Mutating a minibinder against a DUF1462 family protein

The target is a DUF1462 family protein from Bacillaceae.

Target sequence: MNIDVYGAEVLCPSCVNMPSAKKTHEWLQAALDRKYPGKSIQVSYIDIYTADLKGERREFAEKVLNDEYFYPLVVLNGNVVGEGSPRLKVIYEELGKLGITSEI

Starting binder sequence: SRRAHIDRVVMEMKERFVAMMEGVGEEEEVDFEKVLRSQRAFLREKGLLSPAAQERVAKLRRLMERHGSRYFKLSQAKRLMKILIKAVHAQ

This is the structural model for those sequences.
Amino acid sequence: MNIDVYGAEVLCPSCVNMPSAKKTHEWLQAALDRKYPGKSIQVSYIDIYTADLKGERREFAEKVLNDEYFYPLVVLNGNVVGEGSPRLKVIYEELGKLGITSEI
Amino acid sequence: SRRAHIDRVVMEMKERFVAMMEGVGEEEEVDFEKVLRSQRAFLREKGLLSPAAQERVAKLRRLMERHGSRYFKLSQAKRLMKILIKAVHAQ
Repeated sequence: MNIDVYGAEVLCPSCVNMPSAKKTHEWLQAALDRKYPGKSIQVSYIDIYTADLKGERREFAEKVLNDEYFYPLVVLNGNVVGEGSPRLKVIYEELGKLGITSEI
Repeated sequence: SRRAHIDRVVMEMKERFVAMMEGVGEEEEVDFEKVLRSQRAFLREKGLLSPAAQERVAKLRRLMERHGSRYFKLSQAKRLMKILIKAVHAQ
């Protein structure tokens, strides 16, 4: 099971408290490790400006660059589950739809 | 260059929007009039409030009037803001 977080390192003077996409990646991985111990859910960080992207990752990176999605963009198994400010509740719900449940 | 300037401003518009929406859930309403006014002022400051961008802002205001409220769910506000962003990016 893999989750991709798309983003870029962009300085924004009016966004002083905005976490970077890289911080979103780290935060999400830690949260999923806590919520789903033993499930081995991997969160990958994808820089939208990476020239070597192929397949689905290239398609989503291009969509962010073409203003179809805000970033950080979170994609779970080909489905967008967050854009701009990903929410853990939404991600947990989408994982549940795929049959991935936490301990009670 | 002008293209580089547009690209930077578009990226900042996206980040400004996301920052303005910090802490807002997808089903929560946001004051889209306030957001639109803020982005229009930003575009004017950056020299990108062209006649085409002004027309797109006017179209969004008419959509708000037909909607009957300046408040939209965040999911809808995202769609509307992408319309403006795409118009600016295409300049």

All structures and effects on binding described here are computed rather than measured.

With Met11→Phe, the binder's predicted affinity falls sharply. In the parent, the best design so far, Met11 sits in helix 1 against target Tyr71. The variant has no reliable bound pose, which suggests that this spot accommodates a flexible chain better than a rigid ring.

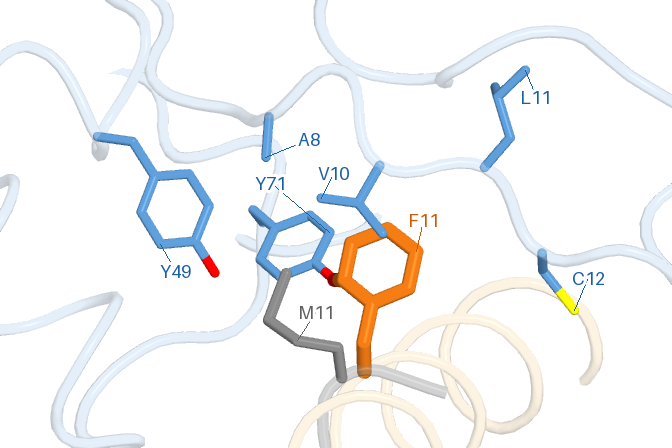
Met11→Phe near target Leu11, Tyr49 and Tyr71, with the old side chain gray, the new one orange and target residues blue. Throughout, dashed lines are the polar contacts of just the one model drawn; the text follows the consensus of the predictions, so the two can differ.

The Gly25→Glu variant looks like a better binder than the parent in the prediction. The loop glycine only grazes target Arg87, whereas glutamate forms a salt bridge with it, and binder Ala19 picks up target Met18. The gain could reflect these contacts or simply the replacement of a very flexible residue. This design becomes the parent.

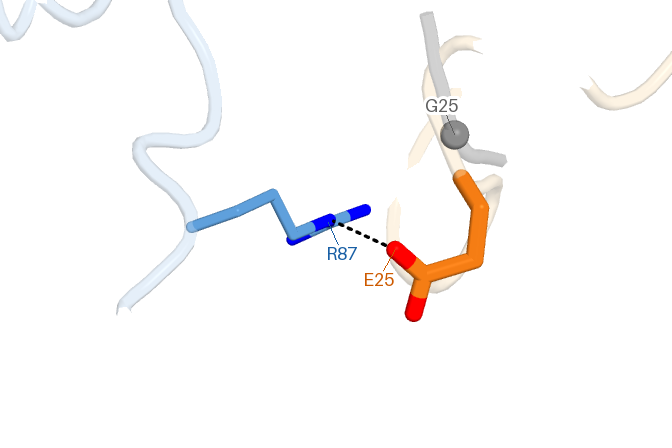
Gly25→Glu beside target Arg87.

Taken on its own, Phe17→Tyr is predicted to disfavor binding strongly. Phe17, in helix 1, rests against target Phe70. Tyrosine adds just a hydroxyl, yet no dependable pose remains, perhaps because a polar group is costly in these hydrophobic surroundings.

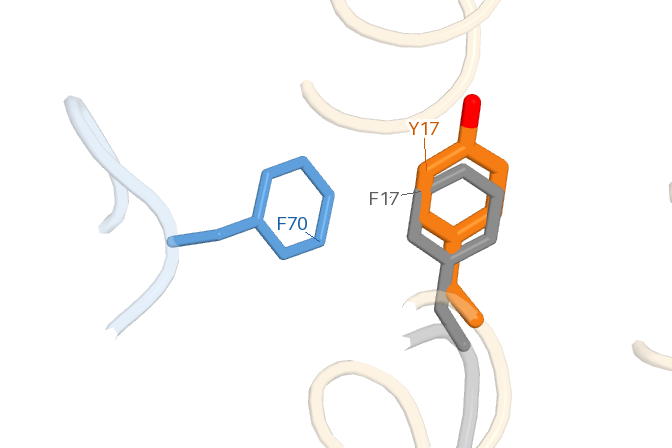
Phe17→Tyr beside target Phe70.

Glu25→Gln on the target: a probable wash, as modelled. The neutral amide gives up the salt bridge to target Arg87 and finds no lasting contact in its place. That bridge therefore seems to contribute little, and the parent keeps Glu25.

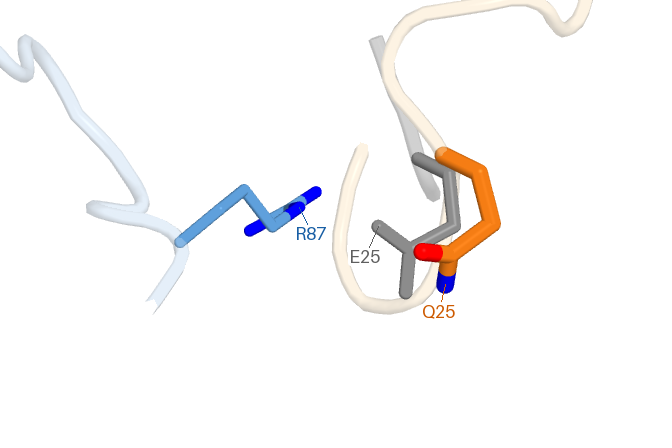
Glu25→Gln near target Arg87.

With Glu22→Met, the computed affinity rises substantially. The loop glutamate merely brushes target Pro19 and Ser85, while methionine settles against Pro19, whose nonpolar ring plausibly prefers a hydrophobic partner. Helix 1 adjusts too: binder Glu12 and Glu15 reach target Leu11, and binder Lys14 reaches Tyr71. Binder Met11, Arg16 and Ala19 lose their respective contacts with target Tyr49, Ser14 and Met18. Met22 is carried forward.

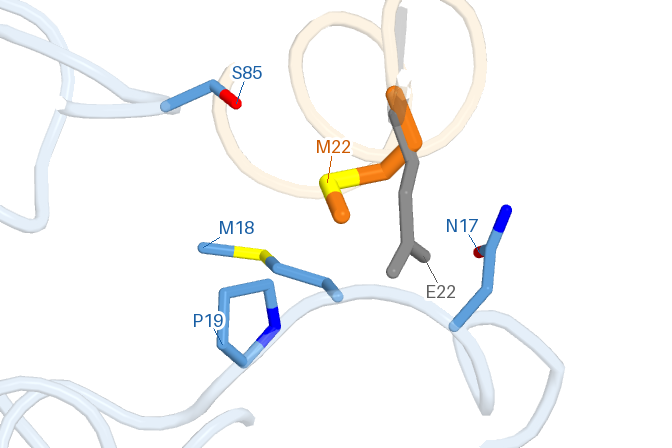
Glu22→Met among target Asn17, Met18, Pro19 and Ser85.

The Lys14→Leu variant looks like a far worse binder in the model. From helix 1, Lys14 lies along target Asp67, Phe70 and Tyr71, hydrogen-bonds to the Val64 backbone and forms a salt bridge with Asp67. Leucine can make neither polar interaction, which likely explains why the variant has no convincing pose.

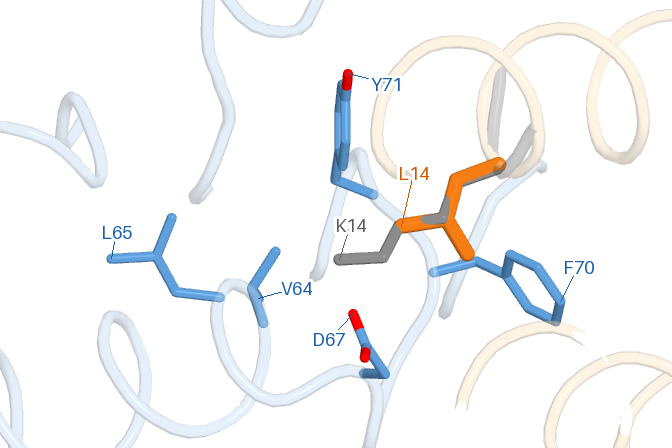
Lys14→Leu laid onto the parent's pose, with target Val64, Asp67, Phe70 and Tyr71.

Taken together, Glu27→Asp, Arg70→Ser and Ser75→Phe are predicted to disfavor binding heavily. The first two are in loops and the third in helix 4, and none holds a steady target contact before or after. Even so, the pose shifts, separating binder Glu12 from target Leu11 and binder Lys14 from Tyr71. The effect seems indirect and cannot be assigned to one mutation.

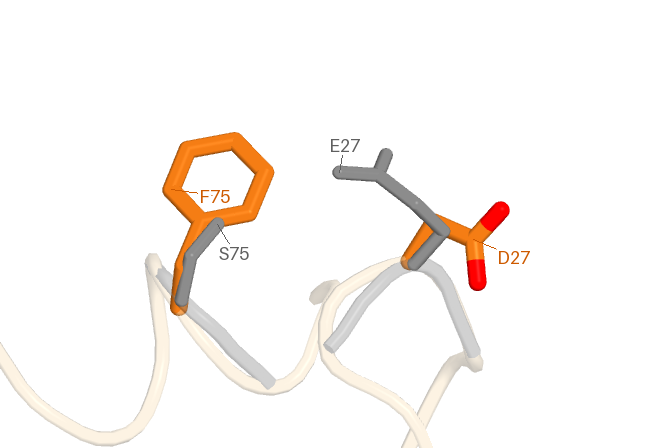
Ser75→Phe and Glu27→Asp, with no target residue close enough to draw.

Pro51→Glu on the target: probably no change in predicted binding. Neither residue engages the target from this position in helix 3, so the added charge has no evident partner there. The parent stands.

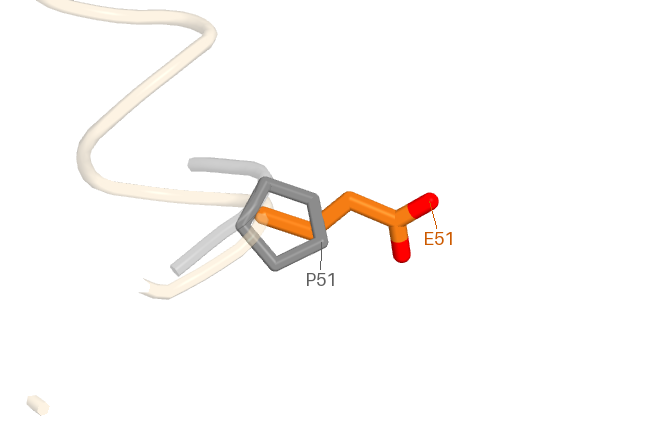
Pro51→Glu, with no target residue close enough to draw.

With Arg37→Glu, the expected affinity stays about where it was. This reverses a charge in helix 2, but both side chains stay clear of the target, which may be why it matters so little. Arg37 is retained.

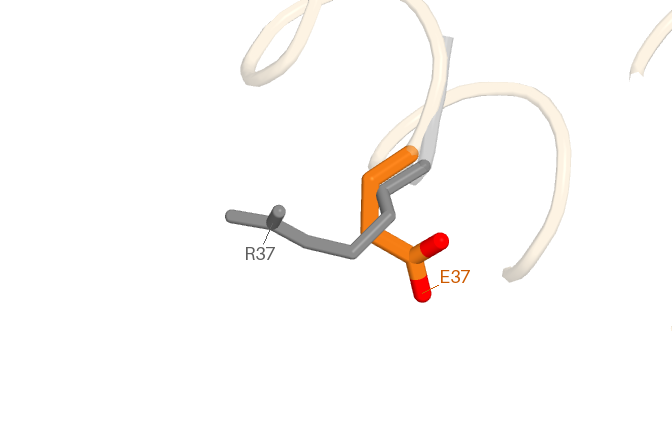
Arg37→Glu, with no target residue close enough to draw.

The Gly23→Tyr variant is predicted to be a much worse binder than the parent. Gly23 is a loop residue that skims target Arg87, and with tyrosine the model cannot place the binder reliably. The ring may not fit, or the loop may need a backbone shape that glycine adopts more easily.

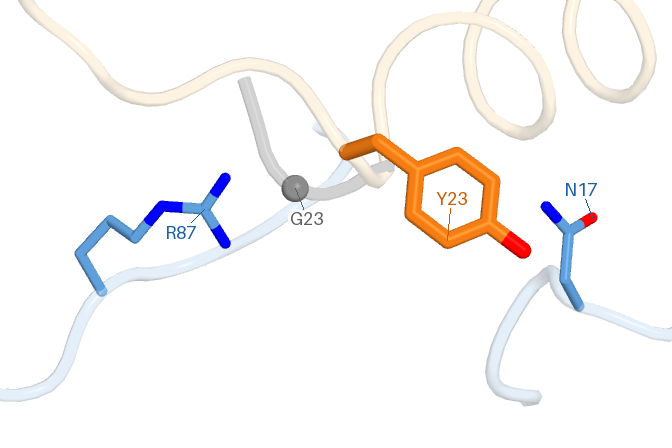
Gly23→Tyr laid onto the parent's pose, near target Asn17 and Arg87.

Taken as a set, Arg40→Glu, Arg56→Met and Arg70→Ser appear to favor binding in the model. They lie in helix 2, helix 3 and a loop, all without steady target contacts before or after. Binder Lys78 loses its packing against target Glu83, so the contacts do not explain the gain, and no single mutation can be credited. All three enter the parent.

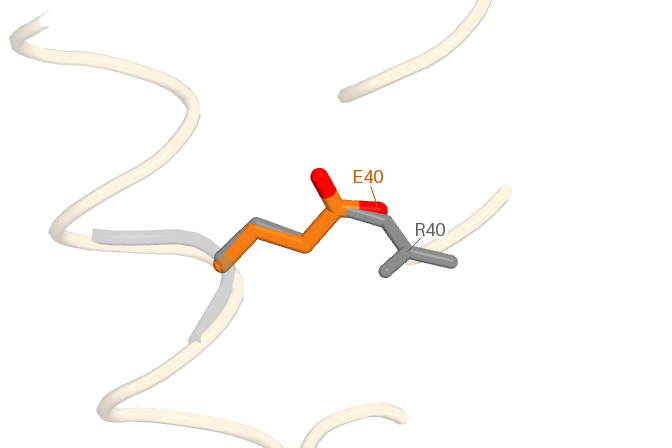
Arg40→Glu, with no target residue close enough to draw.

Met81→Tyr on the target: a probable impairment, by prediction. Both side chains meet target Phe70 from helix 4. With tyrosine, however, binder Ile85 comes away from Phe70, and binder Lys78 loses its hydrogen bond to the backbone of target Glu83. The bulkier ring may keep one contact at its neighbors' expense.

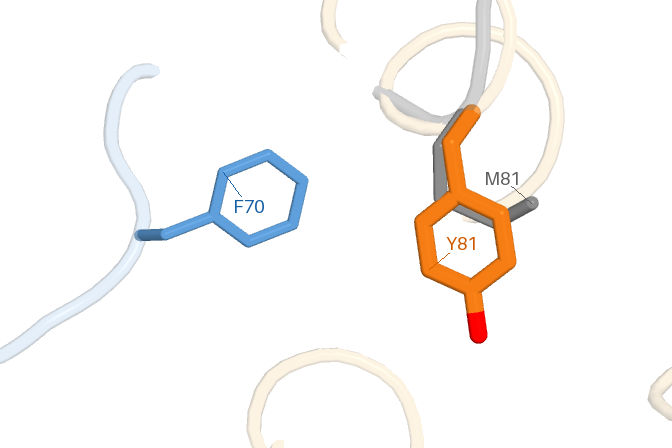
Met81→Tyr beside target Phe70.

With Lys86→Glu, the modelled affinity drops steeply. Lys86, in helix 4, lies against target Asp67, which is followed by another acid, Glu68. The variant yields no trustworthy pose, consistent with repulsion between the new carboxylate and this acidic loop.

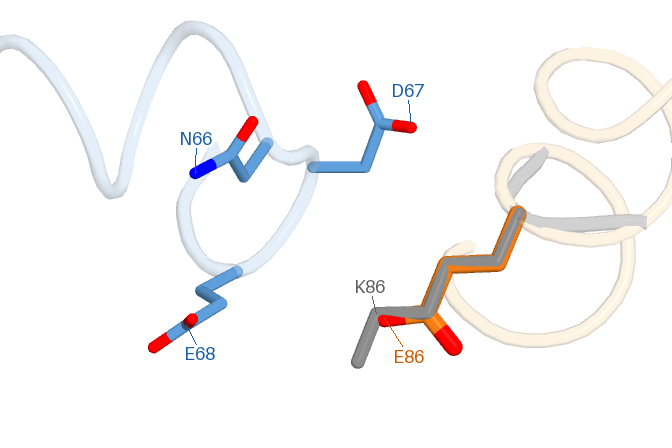
Lys86→Glu laid onto the parent's pose, near target Asn66, Asp67 and Glu68.

The Glu25→Arg variant looks like neither a better nor a worse binder in the prediction. The salt bridge to target Arg87 gives way to a glancing contact. Since glutamate, glutamine and arginine each perform about as well as their parent, having a residue other than glycine may matter more here than charge. Glu25 stays.

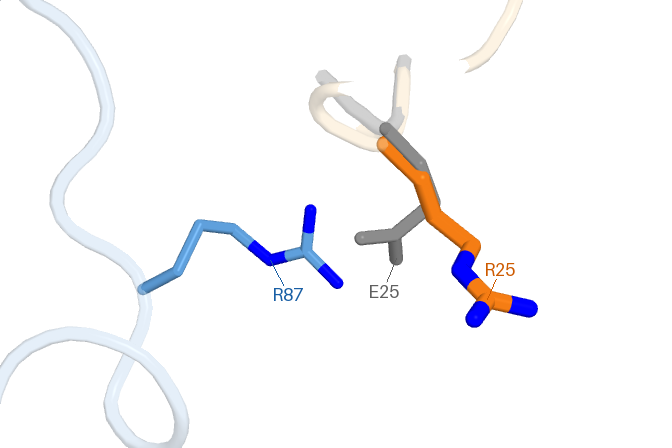
Glu25→Arg near target Arg87.

Taken on its own, Arg79→Glu appears binding-neutral in the model and is not adopted. It shares helix 4 with Lys86, but neither arginine nor glutamate makes a lasting target contact here. The cost of reversing a charge seems to depend on what the side chain faces.

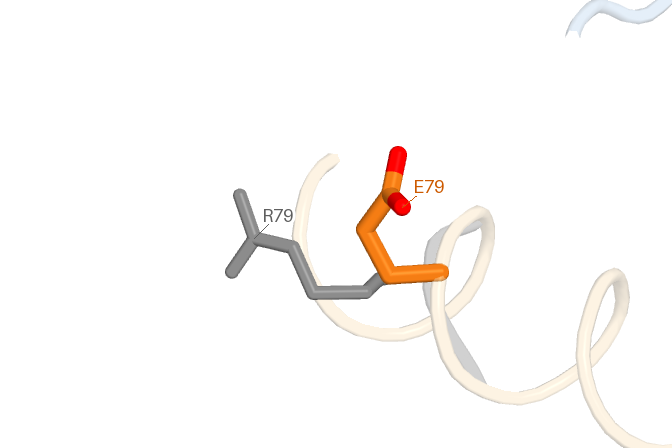
Arg79→Glu, with no target residue close enough to draw.

Ile85→Glu on the target: a probable severe impairment of computed binding. Ile85, in helix 4, nestles against target Asp67 and Phe70, and no credible pose survives its replacement. Glutamate would remove hydrophobic cover from the ring while bringing a like charge toward the aspartate.

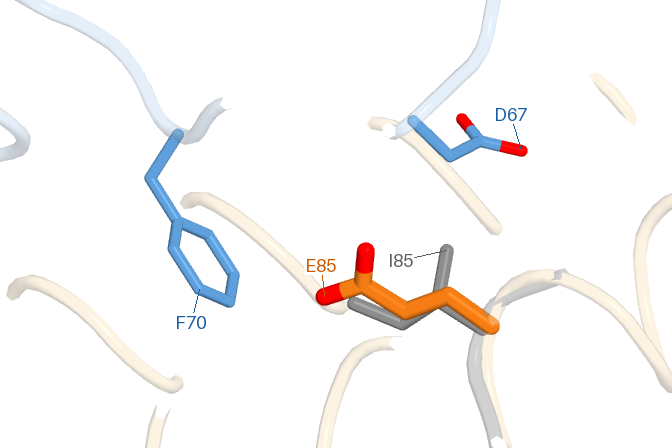
Ile85→Glu laid onto the parent's pose, beside target Asp67 and Phe70.

With Glu12→Val, Phe17→Leu and Val18→Asp, all in helix 1, the predicted affinity falls a long way. In the parent, Glu12 touches target Leu11 and Cys12, Phe17 touches Phe70, and Val18 fits among Met18, Phe70 and Gly84. The variant has no reliable pose. Burying aspartate in a largely nonpolar site is a plausible cause, but the three effects cannot be separated.

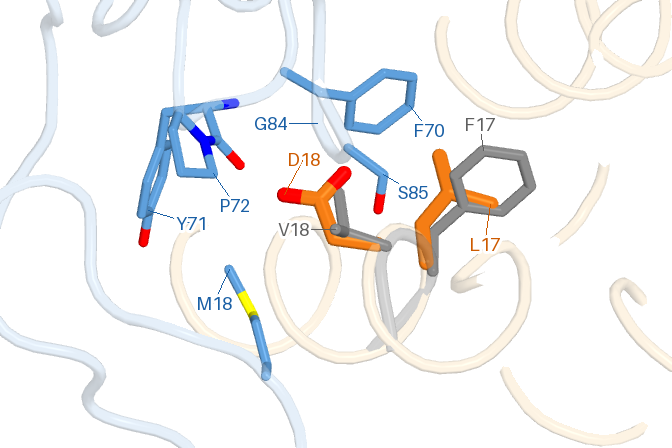
Val18→Asp and Phe17→Leu laid onto the parent's pose, with target Met18, Phe70, Tyr71 and Gly84.

The variant combining Glu12→Asp, Phe17→His and Ile85→Met also looks far worse in the prediction, again without a dependable pose. It shortens the side chain that meets target Leu11 and Cys12 and alters two that meet target Phe70, one becoming more polar and the other unbranched. Modest changes may add up, though any one could be responsible.

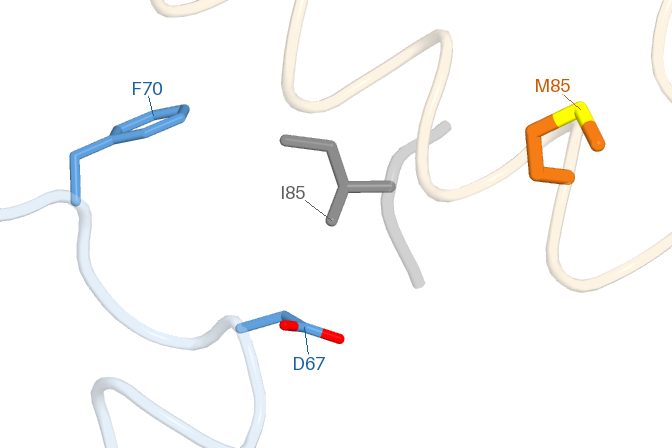
Ile85→Met laid onto the parent's pose, beside target Asp67 and Phe70.

The best design overall carries Glu22→Met, Gly25→Glu, Arg40→Glu, Arg56→Met and Arg70→Ser. It is predicted to bind far better than the starting design, and its interface is modelled with confidence.

Final binder sequence: SRRAHIDRVVMEMKERFVAMMMGVEEEEEVDFEKVLRSQEAFLREKGLLSPAAQEMVAKLRRLMERHGSSYFKLSQAKRLMKILIKAVHAQ

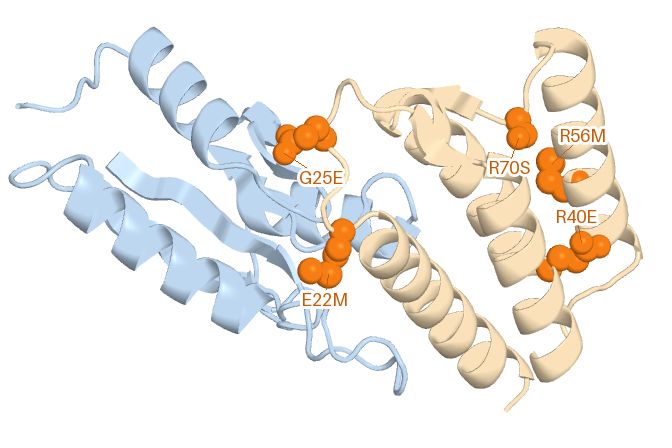
The final complex, with the target pale blue, the binder pale orange and side chains that differ from the start as orange spheres.

The predictions favor a binder that surrounds target Phe70 with hydrophobic side chains from helices 1 and 4: Phe17, Val18, Met81 and Ile85. Beside this core, they favor lysines facing the target's acidic loop, with Lys14 bonding to Asp67 and the Val64 backbone, and Lys86 resting on Asp67. Binder Lys78, Lys82 and His89 add polar contacts with target Glu83, Glu68 and Asp67, and binder Glu15 hydrogen-bonds to target Tyr71 and the Leu11 and Cys12 backbone, although these four positions are not varied.

In the binder's loop, the predictions favor a hydrophobic methionine at 22 against target Pro19, glycine at 23, and a polar side chain at 25, where charge matters little. They disfavor aromatic rings in place of binder Met11, Gly23 or Met81, a hydroxyl on Phe17, leucine in place of Lys14, and acids at 85 or 86. Positions away from the target often tolerate change, but combinations there can move predicted binding in either direction.